Q: What are the target and the starting binder?

A: The target is a MafI family immunity protein from Streptomyces: MNHDREALIASWRRTRAHLDAARAYFAPLPGIDLSTTTEFLDHNELGLTFDCLVHLADDLGLPLDFWQHMDRAAREMRLYSDERHVPHREAADSCLRHLAVASERD

The starting design is an 81-residue minibinder: NKKEDKQILLDVMRDLARALRKAGDDEKKQKEGVKEVIKSLTKKQRKVLKAYAEKLSGQKNLNEEELVDVAVEVMKLLMAQ

Predicted complex (target, then binder):
Amino acid sequence: MNHDREALIASWRRTRAHLDAARAYFAPLPGIDLSTTTEFLDHNELGLTFDCLVHLADDLGLPLDFWQHMDRAAREMRLYSDERHVPHREAADSCLRHLAVASERD
Amino acid sequence: NKKEDKQILLDVMRDLARALRKAGDDEKKQKEGVKEVIKSLTKKQRKVLKAYAEKLSGQKNLNEEELVDVAVEVMKLLMAQ
């Protein structure tokens, strides 16, 4: 059905937009290599992009807005469900922990 | 070194993703491509990949053939999103 396909495409676009916005937070940071993340985004490999960004961000102390974008992307991709997205579980759990910590500091 | 291991993992994931994109839906080509990537890895890169694959699969002490199969399965699931 055209409506179901359009809804899926719209969800992918929102997910991509959030991941693009999250990636932008690395721009002022020296020594960060975004080439792998950018390649995944260019191929619409949004799950790989999410895992990449979490791994890159883990020890950088990025602001609440970064983790809010990551959380929105995870929700769109349903990465918090154990049943469907087991390979993402570690990255998704890390995202939730960082979001909680960042929220408390603001 | 934790930072070096993270970069190694990202580089290996990129190479695996490239091999799987090239293979498309051809399962034989998927396995052959991933096997070639793993064969080209340094000792340290292979150790990092093996640890990651074992963690995500819940399996322990993967041999070379098992590592190829797990890497294909895990990467395809990650790329499906």
């Amino acid at each position: 059905m055209n409506h179901d396909r359009e809804a899926l495409i719209a969800s992918w676009r929102r997910t991509r937009a959030h991941l693009d916005a999250a990636r932008a937070y690395f721009a002022p940071l020296p020594g960060i290599d975004l080439s792998t993340t950018t390649e995944f985004l260019d191929h619409n490999e949004l799950g790989l992009t999410f895992d990449c960004l979490v791994h890159l961000a883990d020890d950088l102390g990025l602001p609440l807005d970064f983790w809010q974008h990551m959380d929105r992307a995870a929700r769109e991709m349903r990465l918090y469900s154990d049943e469907r997205h087991v390979p993402h579980r570690e990255a998704a759990d890390s995202c939730l922990r960082h979001l909680a910590v960042a929220s408390e500091r603001d | 070194n934790k930072k070096e291991d993270k970069q190694i993992l990202l580089d290996v994931m990129r190479d695996l993703a490239r091999a799987l994109r090239k293979a498309g839906d051809d399962e034989k080509k998927q396995k052959e491509g991933v096997k070639e990537v793993i064969k080209s890895l340094t000792k340290k890169q292979r150790k990092v990949l093996k640890a990651y694959a074992e963690k995500l699969s819940g399996q322990k002490n993967l041999n070379e053939e098992e590592l190829v199969d797990v890497a294909v399965e895990v990467m395809k699931l990650l790329m499906a999103q």

Q: Where do they meet?

A: On a mostly helical surface of the target, which includes acidic E39, E45 and E90 and nonpolar L46, L48 and P87. The binder engages it through helices 1, 3 and 4 and its C-terminus. Every structure and binding effect here comes from computation, not experiment.

Q: Binder R21, in helix 1, lies against target E39, H43 and E45 and forms salt bridges with both glutamates. Is binding predicted to improve with R21E?

A: No, it is predicted to worsen. E21 hydrogen-bonds to target H43 but sits near the negative E45, so repulsion probably replaces attraction. The starting design remains the reference, the best so far.

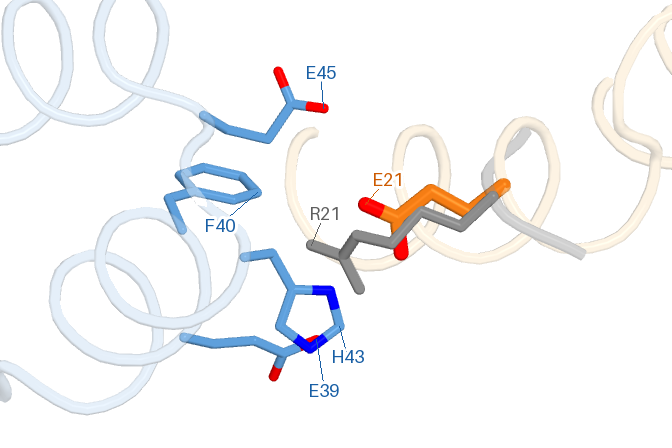
R21E near target E39, H43 and E45, with the old side chain gray, the new one orange and target residues blue. Here and below, any dashes link polar atoms that lie close in one sampled model; a bond that most other predictions lack is treated as absent in the text.

Q: The binder's last residue, Q81, hydrogen-bonds to target H85 and pairs its backbone with target L46 and G47. Is Q81N the better binder?

A: Yes, it is predicted better and becomes the reference. N81 nestles against target W12 and L46 and hydrogen-bonds to the backbone of N44 and L46. Binder L78 also gains a backbone bond with target L48. The shorter amide seems to fit this niche better.

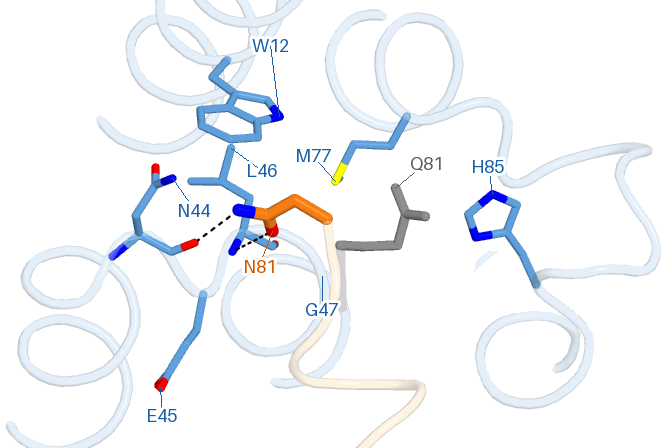
Q81N among target W12, N44, L46, G47 and H85.

Q: With N81 holding target W12, N44 and L46, does N81H make the binder less sticky?

A: Yes, much less sticky in the prediction. H81 trades those contacts for one with target M77. Its ring is probably too bulky to sit where the amide does.

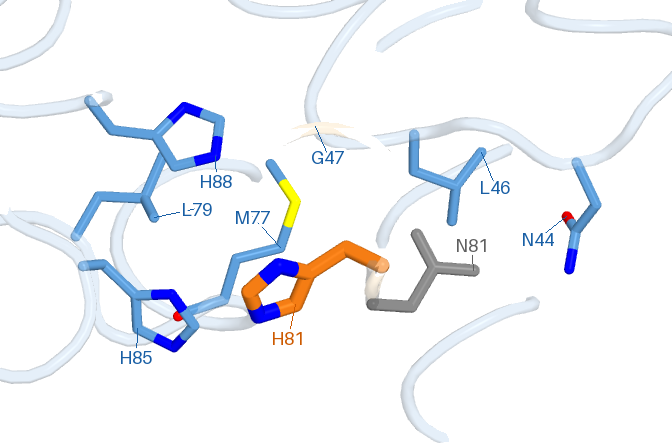
N81H with target N44, L46 and M77.

Q: Binder R14, in helix 1, rests on target T36. How does R14D compare with the reference?

A: It is a far poorer binder by prediction, and no reliable complex emerges. With no contacts to read, I can only infer that a carboxylate is unwelcome near target E39.

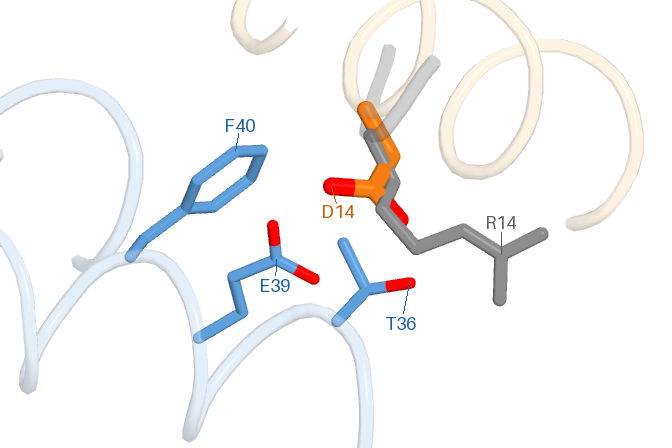
R14D beside target T36, E39 and F40.

Q: Does N81S, changing the residue that grips target W12, N44 and L46, improve binding?

A: No, predicted binding is worse. S81 instead touches and hydrogen-bonds to target H88. Serine is polar, but likely too short to reproduce asparagine's contacts.

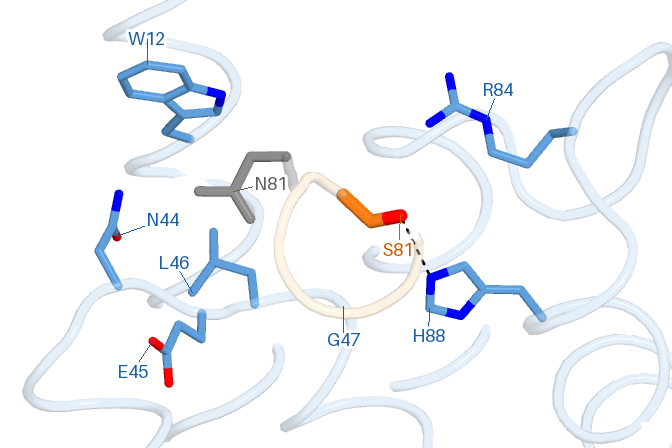
N81S with target W12, N44, L46 and H88.

Q: Binder K55, in helix 3, lies against target E90 and forms a salt bridge with it. Is K55I predicted to be better?

A: No, comparable, so the reference stays. I55 only grazes E90, suggesting that this salt bridge contributes little.

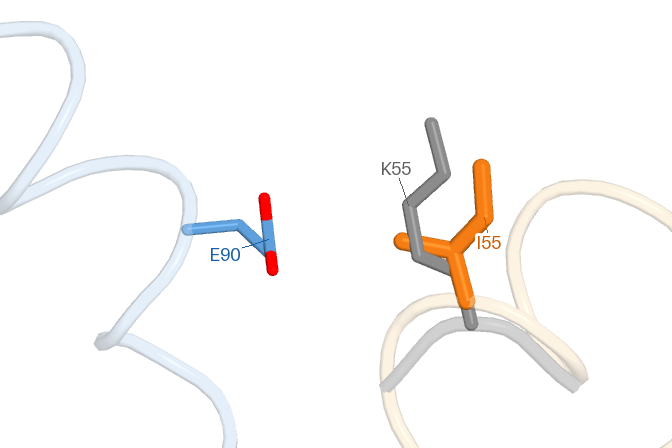
K55I beside target E90.

Q: Binder R21 still contacts target H43 and bridges E39 and E45. Is R21N less sticky?

A: Yes, it is predicted to be far less sticky. N21 hardly reaches target E45, and among other shifts binder N81 leaves target W12. A short, neutral side chain apparently cannot stand in for the two salt bridges.

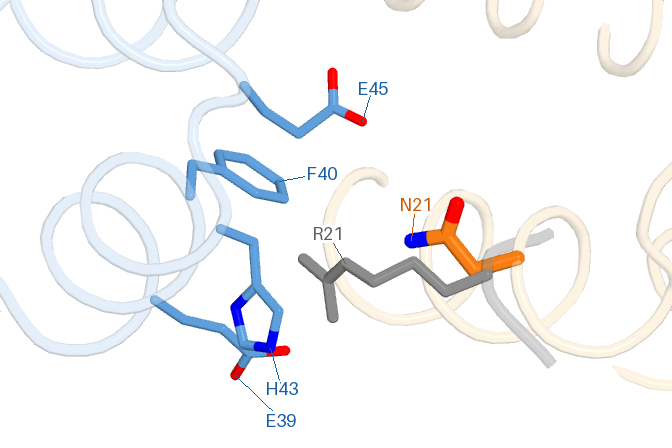
R21N facing target E39, H43 and E45.

Q: R21Q puts a longer amide opposite the same three target residues. How does it compare with the reference?

A: It is also expected to bind far more poorly. Q21 keeps only the contact with target H43, and binder N81 again leaves W12. Extra length does not seem to make up for the missing charge.

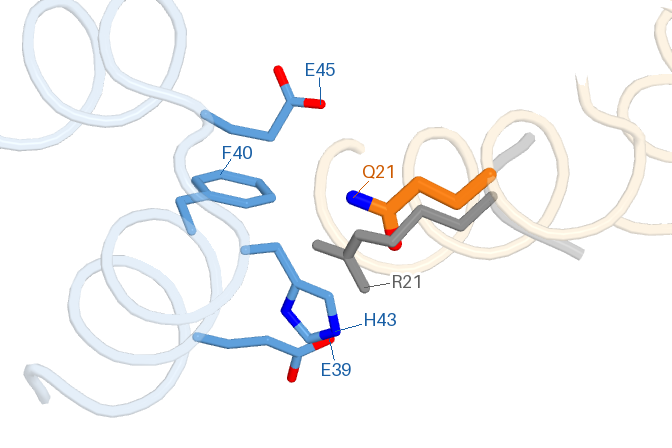
R21Q facing target E39, H43 and E45.

Q: Binder D11, in helix 1, just brushes target T36. Does the binder bind better with D11E?

A: Yes, better in the model, and this design, retaining Q81N, becomes the reference. E11 has no lasting target contact. However, binder K3 gains a salt bridge to target D59 and a hydrogen bond to the H55 backbone, and binder Q7 hydrogen-bonds to target H55. A few packing contacts go, including binder A17 on target F40. The benefit looks indirect: glutamate favors helices more than aspartate does, and may reseat helix 1.

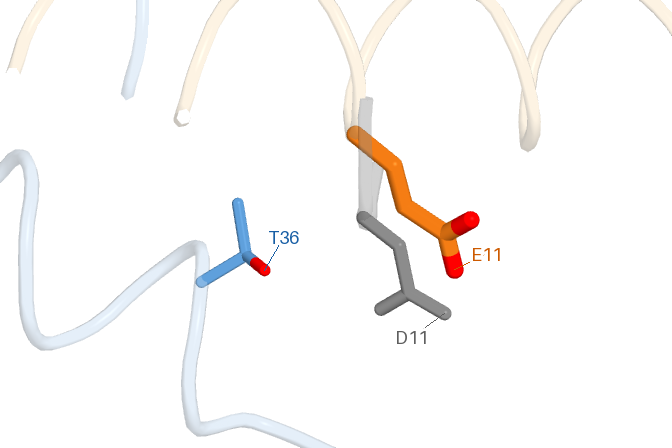
D11E near target T36.

Q: N81Q restores the original residue in place of the one on target W12, N44 and L46. Is it the better binder now?

A: No, it is predicted far worse. Q81 rests on target G47 and H88 and hydrogen-bonds to H85. One extra methylene seems enough to keep the amide out of asparagine's niche.

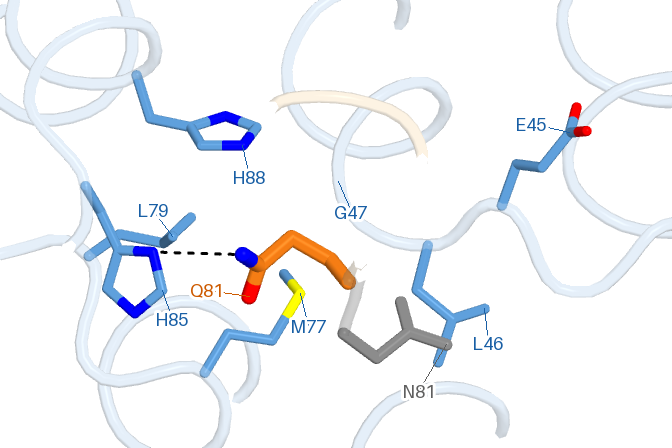
N81Q with target L46, G47, H85 and H88.

Q: Binder E32, in helix 2, has no persistent contact with the target. Does E32K reduce stickiness?

A: No, predicted stickiness is about equal, and the reference is unchanged. K32 makes no lasting contact either, which probably explains why reversing its charge matters so little.

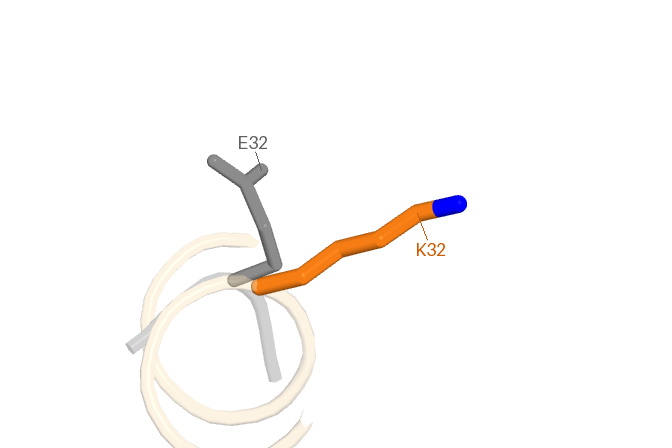
E32K, with no target residue close enough to draw.

Q: In this reference, binder R21 touches target E39 and H43 and bridges E39 and E45. How does R21E compare in this background?

A: It is a far poorer binder in the prediction, with no dependable binding pose. Placing a negative charge beside two target glutamates is again the likely cause.

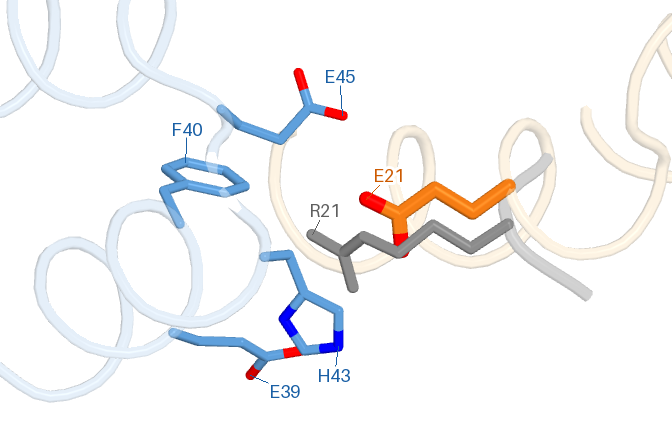
R21E in the D11E and Q81N background, near target E39, H43 and E45.

Q: Binder K55 now only skims target E90. Does K55L improve binding?

A: No, modelled binding is worse. L55 lies against E90, while distant binder K3 and Q7 lose their polar bonds to target H55 and D59. That loss may be the cost, but the local contacts do not explain why leucine does harm here when isoleucine was tolerated in the earlier reference.

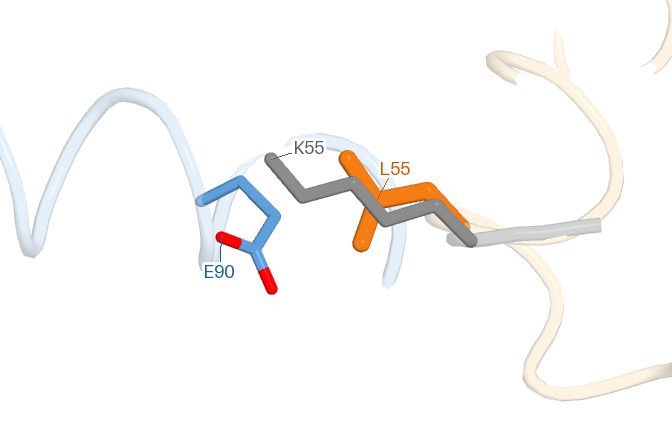
K55L near target E90, with the old binder laid onto the new pose.

Q: Binder K3, at the start of helix 1, touches target H55 and D59, hydrogen-bonding to the backbone of the first and forming a salt bridge with the second. Is K3E predicted to be better?

A: No, far worse. E3 finds no stable partner, and binder Q7 and L10 also lose target H55. Repulsion from target D59 probably dislodges this end of the helix.

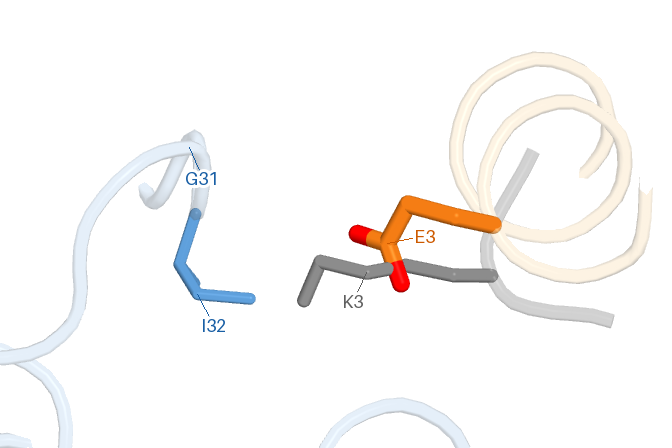
K3E with target G31 and I32, the old binder laid onto the new pose.

Q: R21F puts an aromatic ring in place of the arginine that touches target H43 and bridges E39 and E45. Is it less sticky?

A: Yes, the prediction is less sticky. F21 lies against target H43 and E45 without salt bridges, and binder N81 loses target W12 and L46. Packing may offset some of the loss, but apparently cannot replace the charge.

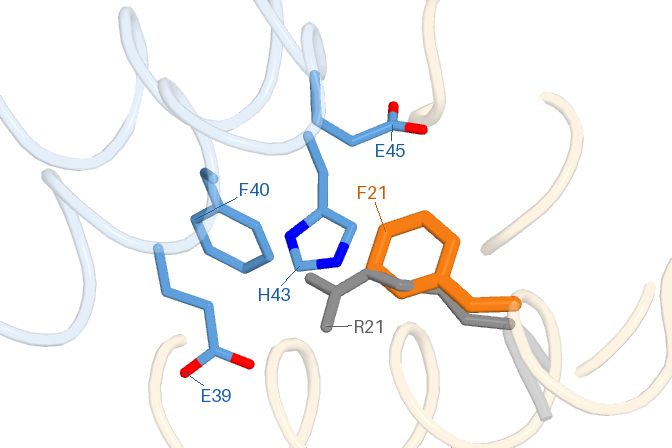
R21F against target E39, H43 and E45.

Q: Binder L56, in helix 3, sits on target P87. How does L56E compare with the reference?

A: They are predicted to be on par, so the mutation is not kept. E56 makes only glancing contact with P87. The leucine may be dispensable because binder L77 and L78 also cover that proline.

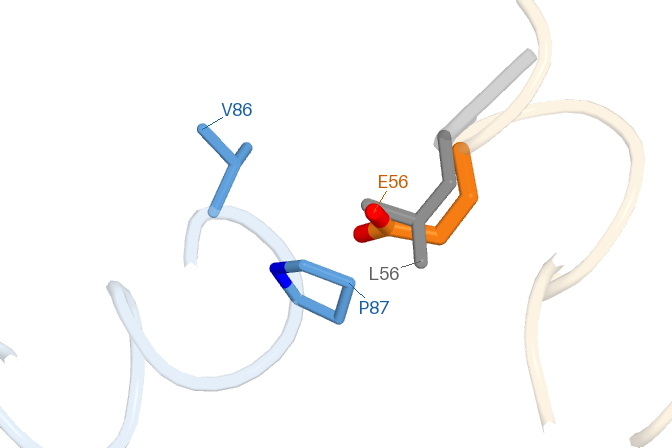
L56E beside target V86 and P87.

Q: Which design is best overall?

A: The one carrying Q81N and D11E, predicted to bind far better than the start and with a confidently modelled interface: NKKEDKQILLEVMRDLARALRKAGDDEKKQKEGVKEVIKSLTKKQRKVLKAYAEKLSGQKNLNEEELVDVAVEVMKLLMAN

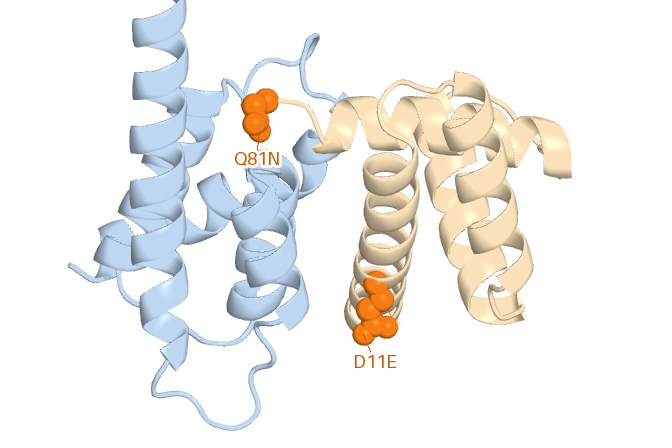
The final complex, target pale blue and binder pale orange, with the side chains of D11E and Q81N as orange spheres.

Q: What does this target want from a binder?

A: The predictions favor positive side chains along helix 1: K3 for target D59, and R14, R18 and R21 for the patch around target E39 and E45. They disfavor acids at binder positions 3, 14 and 21, and neither amides nor phenylalanine replace R21. Glutamate is preferred to aspartate at binder position 11, apparently indirectly.

At the C-terminus they favor asparagine, which reaches the target backbone at N44 and L46, over glutamine, histidine or serine. Binder L10 on target C52 and H55, and binder L77 and L78 around target L48, P87 and H88, supply nonpolar packing, though these positions and R18 are untested. Binder positions 32 and 56 tolerate the changes tried, while nonpolar residues at binder position 55 bring no predicted gain, and leucine there is best avoided.